# Mutations in a minibinder against the histidine kinase CheA

The target is the chemotaxis protein histidine kinase CheA from Rhodobacterales, possibly a single domain of it.

Target sequence: MIEHQKDLSYDDRIAQVRKRFIHTLKDRLDDVLNVVQGEPESSGGETHVRKVHRLLHDMSGNAAMLELDTIEQIVRKGVDIAEHVDTTGADLTQTQITALEAIIQDAHAAAAQLREHYSTL

Starting binder: GDEELKAQIMALVAKLPPEQRAELEKPLNKFLRRHFRSVAEGKPIDEDQLAAELREIQPAAIEHLEIDDADRFVNLAAKL

This is the structural model for those sequences.
């Protein structure tokens, strides 16, 4: 085997794709936190709760595809809350907002650990 | 849009080397037709089966697509 990038094994390839996604996590988590804490101002025809659900689901789906289990499991908790509320047609309660904030904080901590891990690769 | 998402995923699969494409293209197209039919009919999504089907093609996409296309495949599949 010559060369490094083009001849990388699957493990090296998935690490590159993971690293790119991990680099987006802080901004994605900041964005969803801003929506959770912001005024219920929907744009583009999307409800506040549906926007929270979409942002969390996109994150969880990416983590699942990349086998980043810790992030996926933490974010899935938020997806379940938002999906439930969206299904009922209600708005997030203060209790649910507080739960989402805690989940996002846990995800931030896990993302920071992943960034540290992947900084040596 | 379901039709557009499917078309975008299949366009990336069409970029795979011939050997990988020959193995994966038809099964994935069949799965996606079934998946979006279920969505259109309002049926619950079997998330475990969805994950299992995507795991059949994920390694080929990661290994053989250009890195930007691999990222895009992951992002598109995440929306299913």

All structures and binding effects described here are computational predictions, not measurements.

## V74->I

With V74->I, predicted binding holds steady versus the starting design. In the binder's fourth helix, isoleucine rests against the same target residues as valine: N62, M65 and L66. The extra carbon finds no new partner, and binder F73 loses contact with target M65. The starting design remains the incumbent.

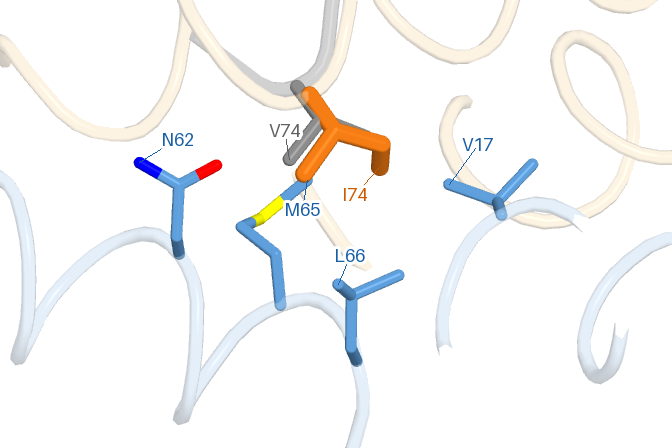
V74->I near target V17, N62, M65 and L66, with the old side chain in gray, the new one in orange and target residues in blue. Dashes in these pictures mark polar contacts in a single prediction; a bond that most other predictions lack is treated as absent in the text.

## I67->P

Modeling suggests that, upon I67->P, the binder loses much of its affinity. I67, in the fourth helix, lies against target R20, whereas the proline variant cannot be placed reliably on the target. Proline shortens the side chain and restricts the backbone, and either change could be responsible. I67 stays.

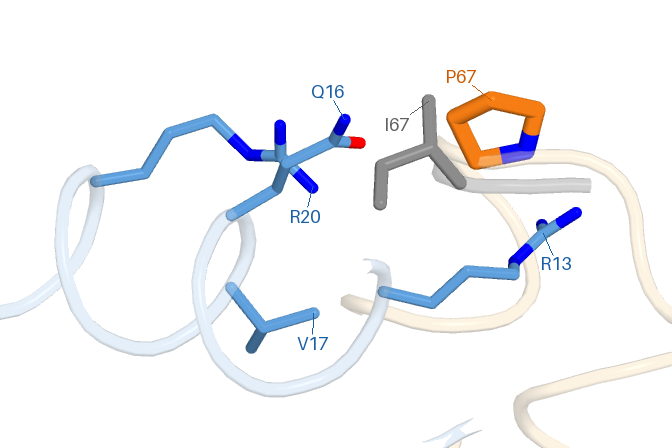
I67->P beside target R13, Q16, V17 and R20.

## A51->N

Following A51->N, the binder is expected to hold the target more tightly. Alanine at this third-helix position makes no consistent contact, while asparagine just reaches target A64 and R76. Elsewhere, binder I67 gains contact with target V17, and binder N75 loses its hydrogen bond to target N62. These small shifts do not clearly explain the gain. The variant becomes the incumbent.

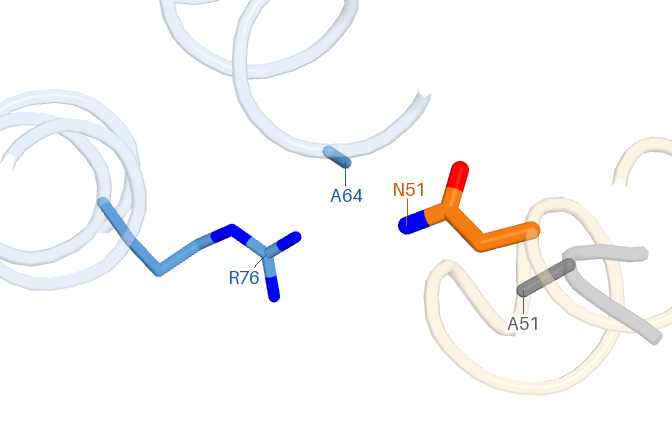
A51->N with target A64 and R76.

## V74->I with N51 present

If V74->I is applied to the new incumbent, predicted binding goes up. The side chain again meets target N62, M65 and L66, but binder N51 now settles against target A64. Since the same mutation is neutral in the starting design, its benefit may depend on N51, perhaps through a small change in how the helices sit. I74 is carried forward with N51.

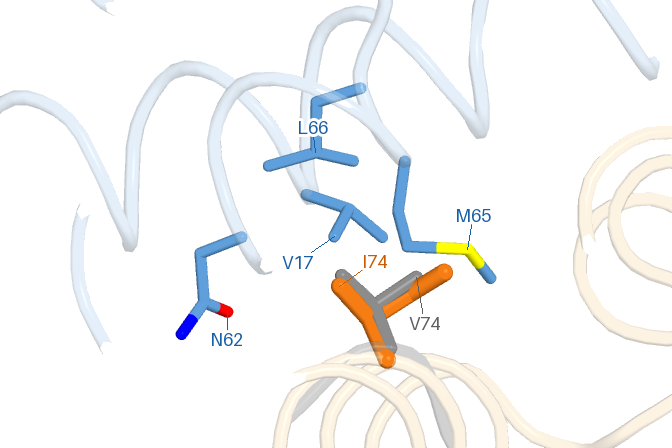
V74->I among target V17, N62, M65 and L66.

## I67->P with N51 and I74 present

The I67->P variant is predicted to bind far less tightly than the incumbent. Here I67 lies along target R13 and Q16, and proline again leaves no dependable model of the complex. The same result in both backgrounds suggests that proline is poorly suited to this part of the helix. It is not kept.

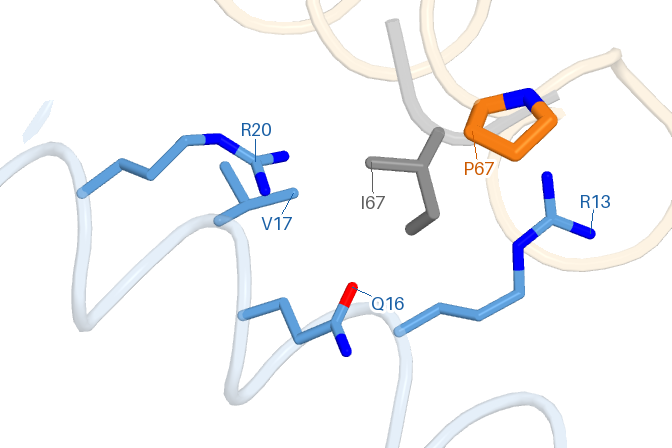
I67->P alongside target R13, Q16, V17 and R20.

## A78->Y

A78->Y, in the fourth helix, strongly disfavors binding in the model. Alanine fits against target G61 and N62, and its backbone hydrogen-bonds to target H57. With tyrosine, the binder's placement is uncertain. A glycine lets a neighboring helix approach closely, so there is probably no room for an aromatic ring. A78 is retained.

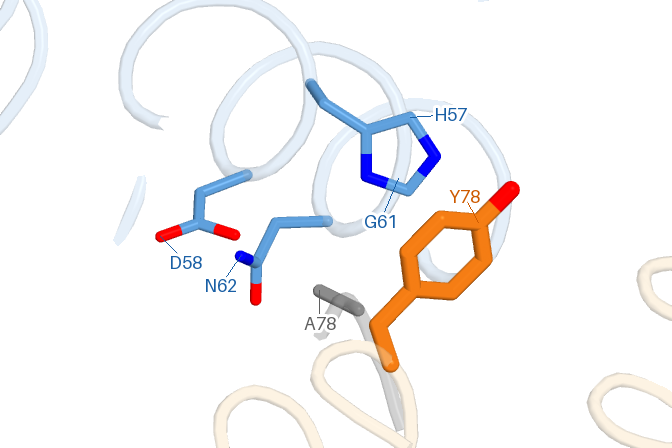
A78->Y facing target H57, D58, G61 and N62.

## K79->W

With K79->W, predicted binding deteriorates sharply. K79, near the end of the fourth helix, forms a salt bridge with target D58. Tryptophan is bulky and uncharged, so it cannot replace that pairing, and the variant yields no reliable bound structure. The incumbent keeps its lysine.

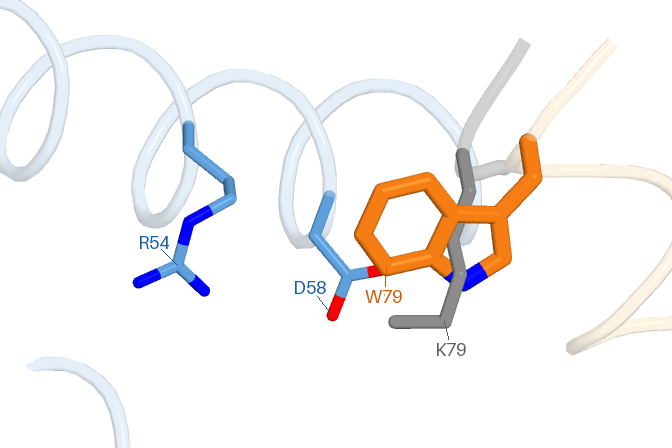
K79->W near target R54 and D58.

## P59->L

Modeling suggests that P59->L costs the binder much of its affinity. Proline in the third helix only grazes target Y10, while leucine makes fuller contact with it. Further back along that helix, however, binder D48 loses its salt bridge to target R76, and binder N51 and R55 both lose their hold on target A64. Replacing proline may alter the helix's shape or seating, outweighing the local gain. P59 stays.

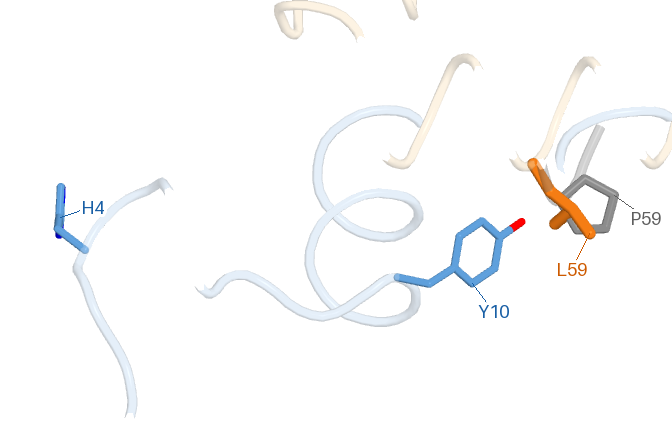
P59->L with target H4 and Y10.

## I62->L

Following I62->L, the binder is expected to bind less tightly. I62, in the third helix, nestles among target Y10, R13, I14 and V17. Leucine keeps Y10, I14 and the backbone hydrogen bond to R13, but no longer packs against R13 or V17. Binder I74 picks up target V17 and releases target N62, and binder E63 loses a backbone hydrogen bond to target R13. The two side chains are isomers, so branching seems to matter at this site. I62 is retained.

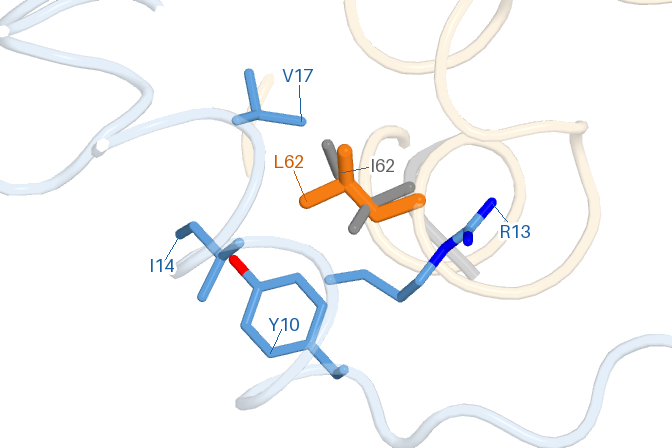
I62->L among target Y10, R13, I14 and V17.

## Q58->N

If Q58->N is applied, predicted binding falls steeply. Glutamine in the third helix lies against target M65 and hydrogen-bonds to its backbone and to target Y10. Asparagine, one carbon shorter, makes neither bond and only brushes M65, which may leave its amide in the interface without a partner. Binder E47 and N51 gain contacts with target R76 and M65, respectively, but binder I62 loses target V17 and binder I74 loses target N62. The incumbent is unchanged.

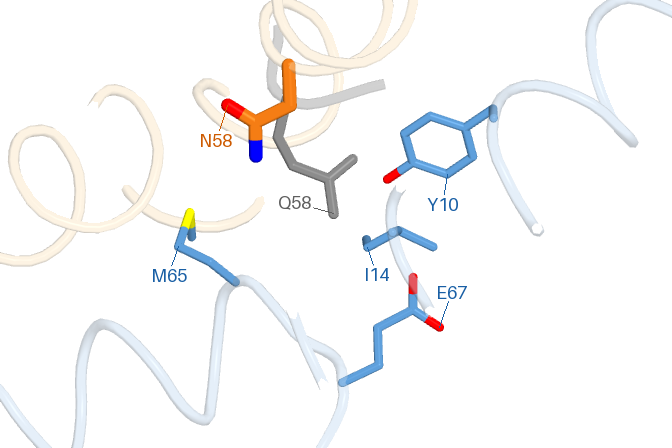
Q58->N near target Y10, I14, M65 and E67.

## N75->L

The N75->L variant is predicted to bind much more weakly than the incumbent. N75, in the fourth helix, lightly touches target R28 and N62, and with leucine no trustworthy complex emerges. Such light contacts hardly account for so large a loss, although a nonpolar side chain is plausibly a poor match for these polar neighbors. N75 stays.

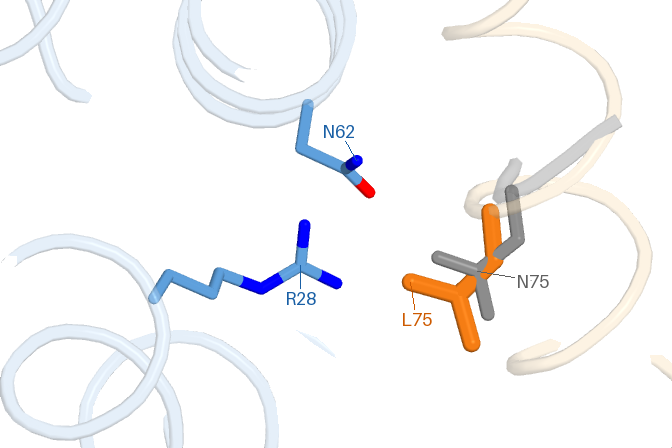
N75->L with target R28 and N62.

## Q58->G

Q58->G favors binding in the model. Glycine gives up the glutamine's hydrogen bonds and makes only faint contact with target M65. In exchange, binder L54 comes to rest on target G61 and A64, and binder N51 leaves A64 to hydrogen-bond with target E72. Binder R55 and E63 lose their hydrogen bonds to target A64 and R13, respectively. Removing the side chain may let the third helix settle differently, without the unpaired amide that asparagine would leave. G58 joins N51 and I74 in the incumbent.

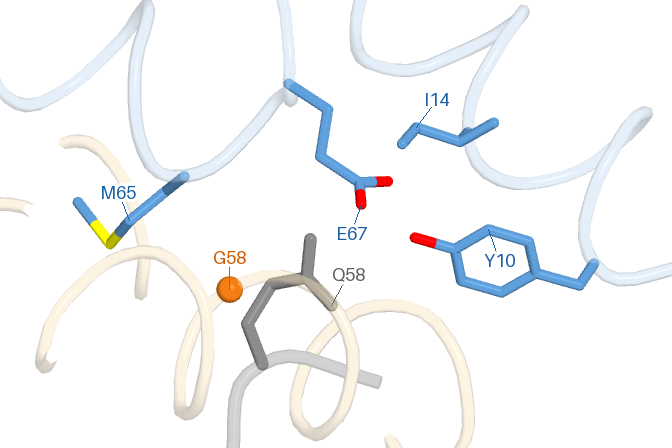
Q58->G beside target Y10, I14, M65 and E67.

## N51->V

With N51->V, predicted binding deteriorates greatly. Valine touches target A64 but cannot keep the hydrogen bond to target E72. Binder L54 comes away from target G61 and A64, and binder I57 from target M65, while new contacts along the fourth helix do not compensate. As asparagine also outperforms alanine, a polar side chain here probably helps position the third helix. N51 is kept.

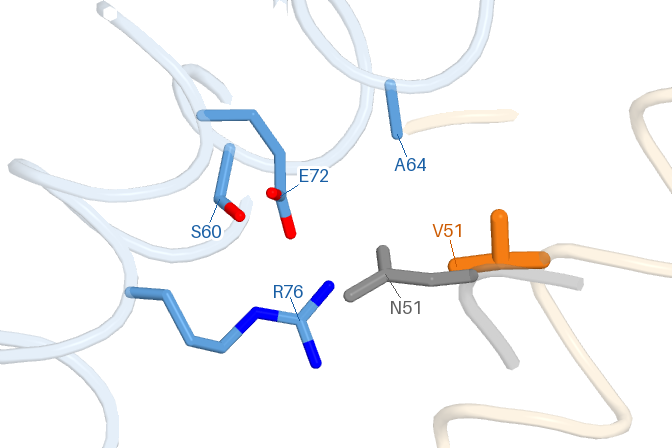
N51->V near target S60, A64, E72 and R76.

## D48->H

Modeling suggests that, upon D48->H, the binder retains its affinity. Aspartate in the third helix forms a salt bridge with target R76, whereas histidine has no consistent partner. A new salt bridge between binder R55 and target E72 may offset the loss. With no clear gain, D48 stays.

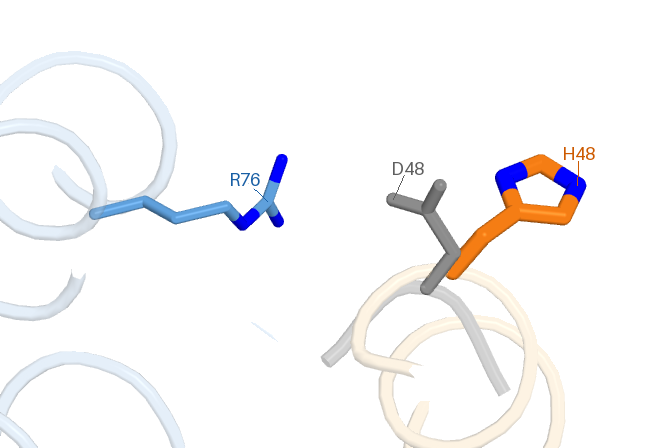
D48->H with target R76.

## I67->E

Following I67->E, the binder is expected to bind less tightly. Isoleucine now spans target Q5, R13, Q16 and V17. Glutamate abandons these for a salt bridge with target R20, while binder D68 loses its own bridge to that arginine. Binder I62 and I74 also lose target V17 and L66, respectively, although the third helix gains contacts around binder E47, L50 and N51. The mutation appears to sacrifice nonpolar packing merely to exchange one salt bridge for another, and it is not carried forward.

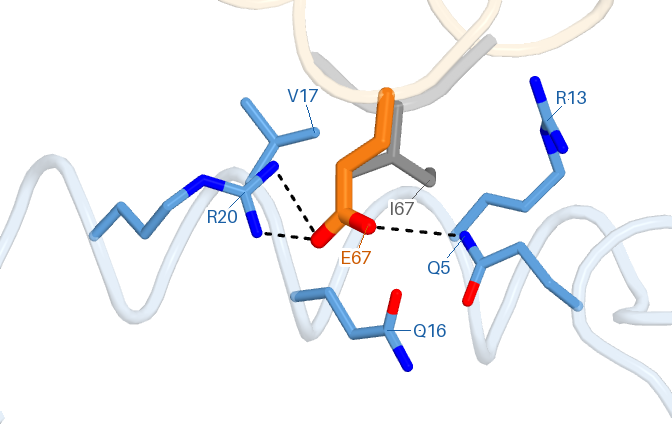
I67->E among target Q5, R13, Q16, V17 and R20.

## G58->F

If G58->F is applied, predicted binding drops markedly. Phenylalanine presses on target M65, which glycine scarcely reaches. However, binder N51 loses its hydrogen bond to target E72, binder L54 leaves target G61, and binder D48 approaches the like-charged target E72. Binder N51 and R55 return to target A64, so the ring seems to undo the seating that glycine allows. G58 is retained.

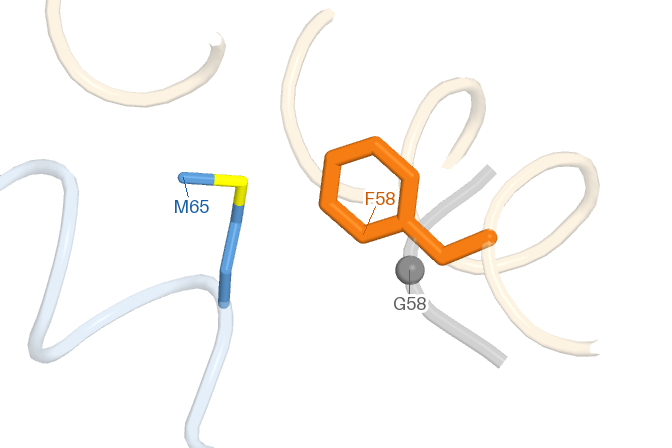
G58->F beside target M65, with the old binder laid onto the new pose.

## L65->I

The L65->I variant is predicted to bind less tightly than the incumbent. This binder residue sits in the loop between the third and fourth helices, and its backbone hydrogen-bonds to target R13 with either side chain. Further away, binder N75 loses a hydrogen bond to target R28. The local contacts do not explain the decline, though branching nearer the backbone might disturb the loop. L65 stays.

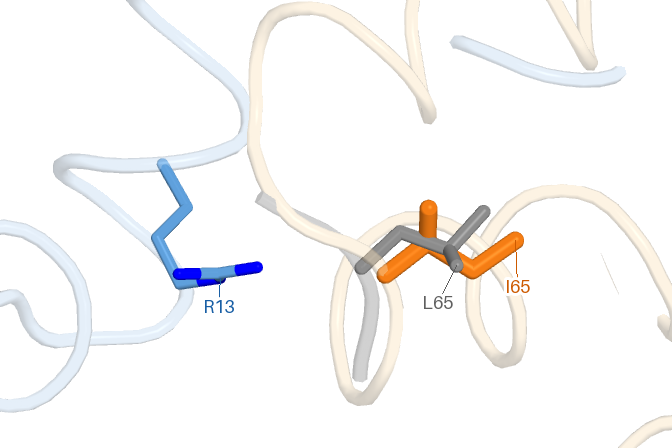
L65->I with target R13.

## I45->P

I45->P has a neutral influence on modeled binding. Isoleucine, in the loop before the third helix, only skims target H53, H57 and E83, and proline makes no lasting contact. Binder L54 loses target G61 with little apparent cost. The position seems peripheral, and the incumbent stands.

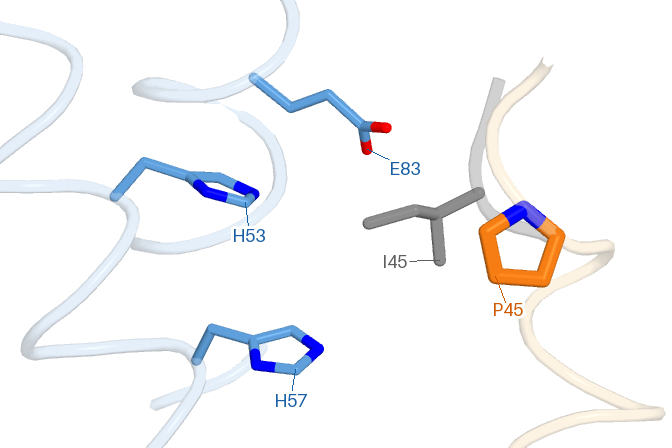
I45->P near target H53, H57 and E83.

## The design with A51->N/Q58->G/V74->I

The best design carries A51->N/Q58->G/V74->I. It is predicted to bind far better than the starting design, and its interface is modeled with confidence.

Final binder: GDEELKAQIMALVAKLPPEQRAELEKPLNKFLRRHFRSVAEGKPIDEDQLNAELREIGPAAIEHLEIDDADRFINLAAKL

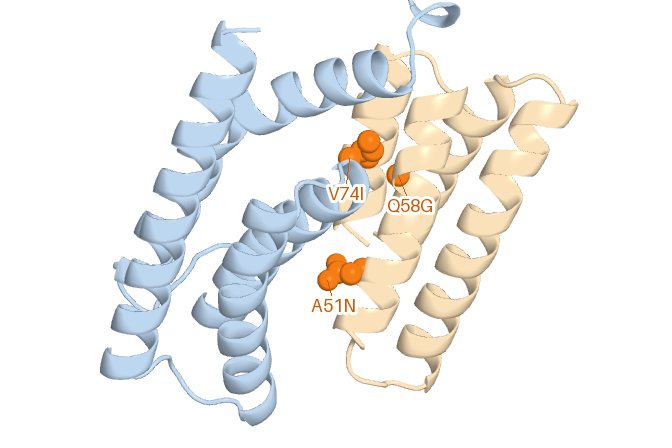
The whole final complex, with the target in pale blue, the binder in pale orange and side chains that differ from the start as orange spheres.

## What the predictions favor against CheA

The predictions favor a closely fitted, largely nonpolar center formed by the binder's third and fourth helices. Binder L54, I57, I74 and A77 surround target M65, with isoleucine preferred to valine at 74 once N51 is present. Binder I62 and I67 cover the target helix bearing R13 and V17, and isoleucine is the best residue tested at both. Where the helices meet closely, small residues are favored: alanine at binder position 78, opposite target G61, and glycine at 58. Binder P59 and L65 are also best left in place.

Around this center, the models favor matched polar groups. Binder N51 pairs with target E72, N75 with target R28 and K79 with target D58, while binder D68 and D71 both engage target R20. The salt bridge from binder D48 and the light contacts of binder I45 appear dispensable.

The changes to avoid in the binder are aromatic bulk at 58, 78 or 79, asparagine at 58, proline or glutamate at 67, and nonpolar replacements at 51 or 75. Extra contact at the mutated residue is not enough, since the predictions can penalize it when neighboring contacts are lost.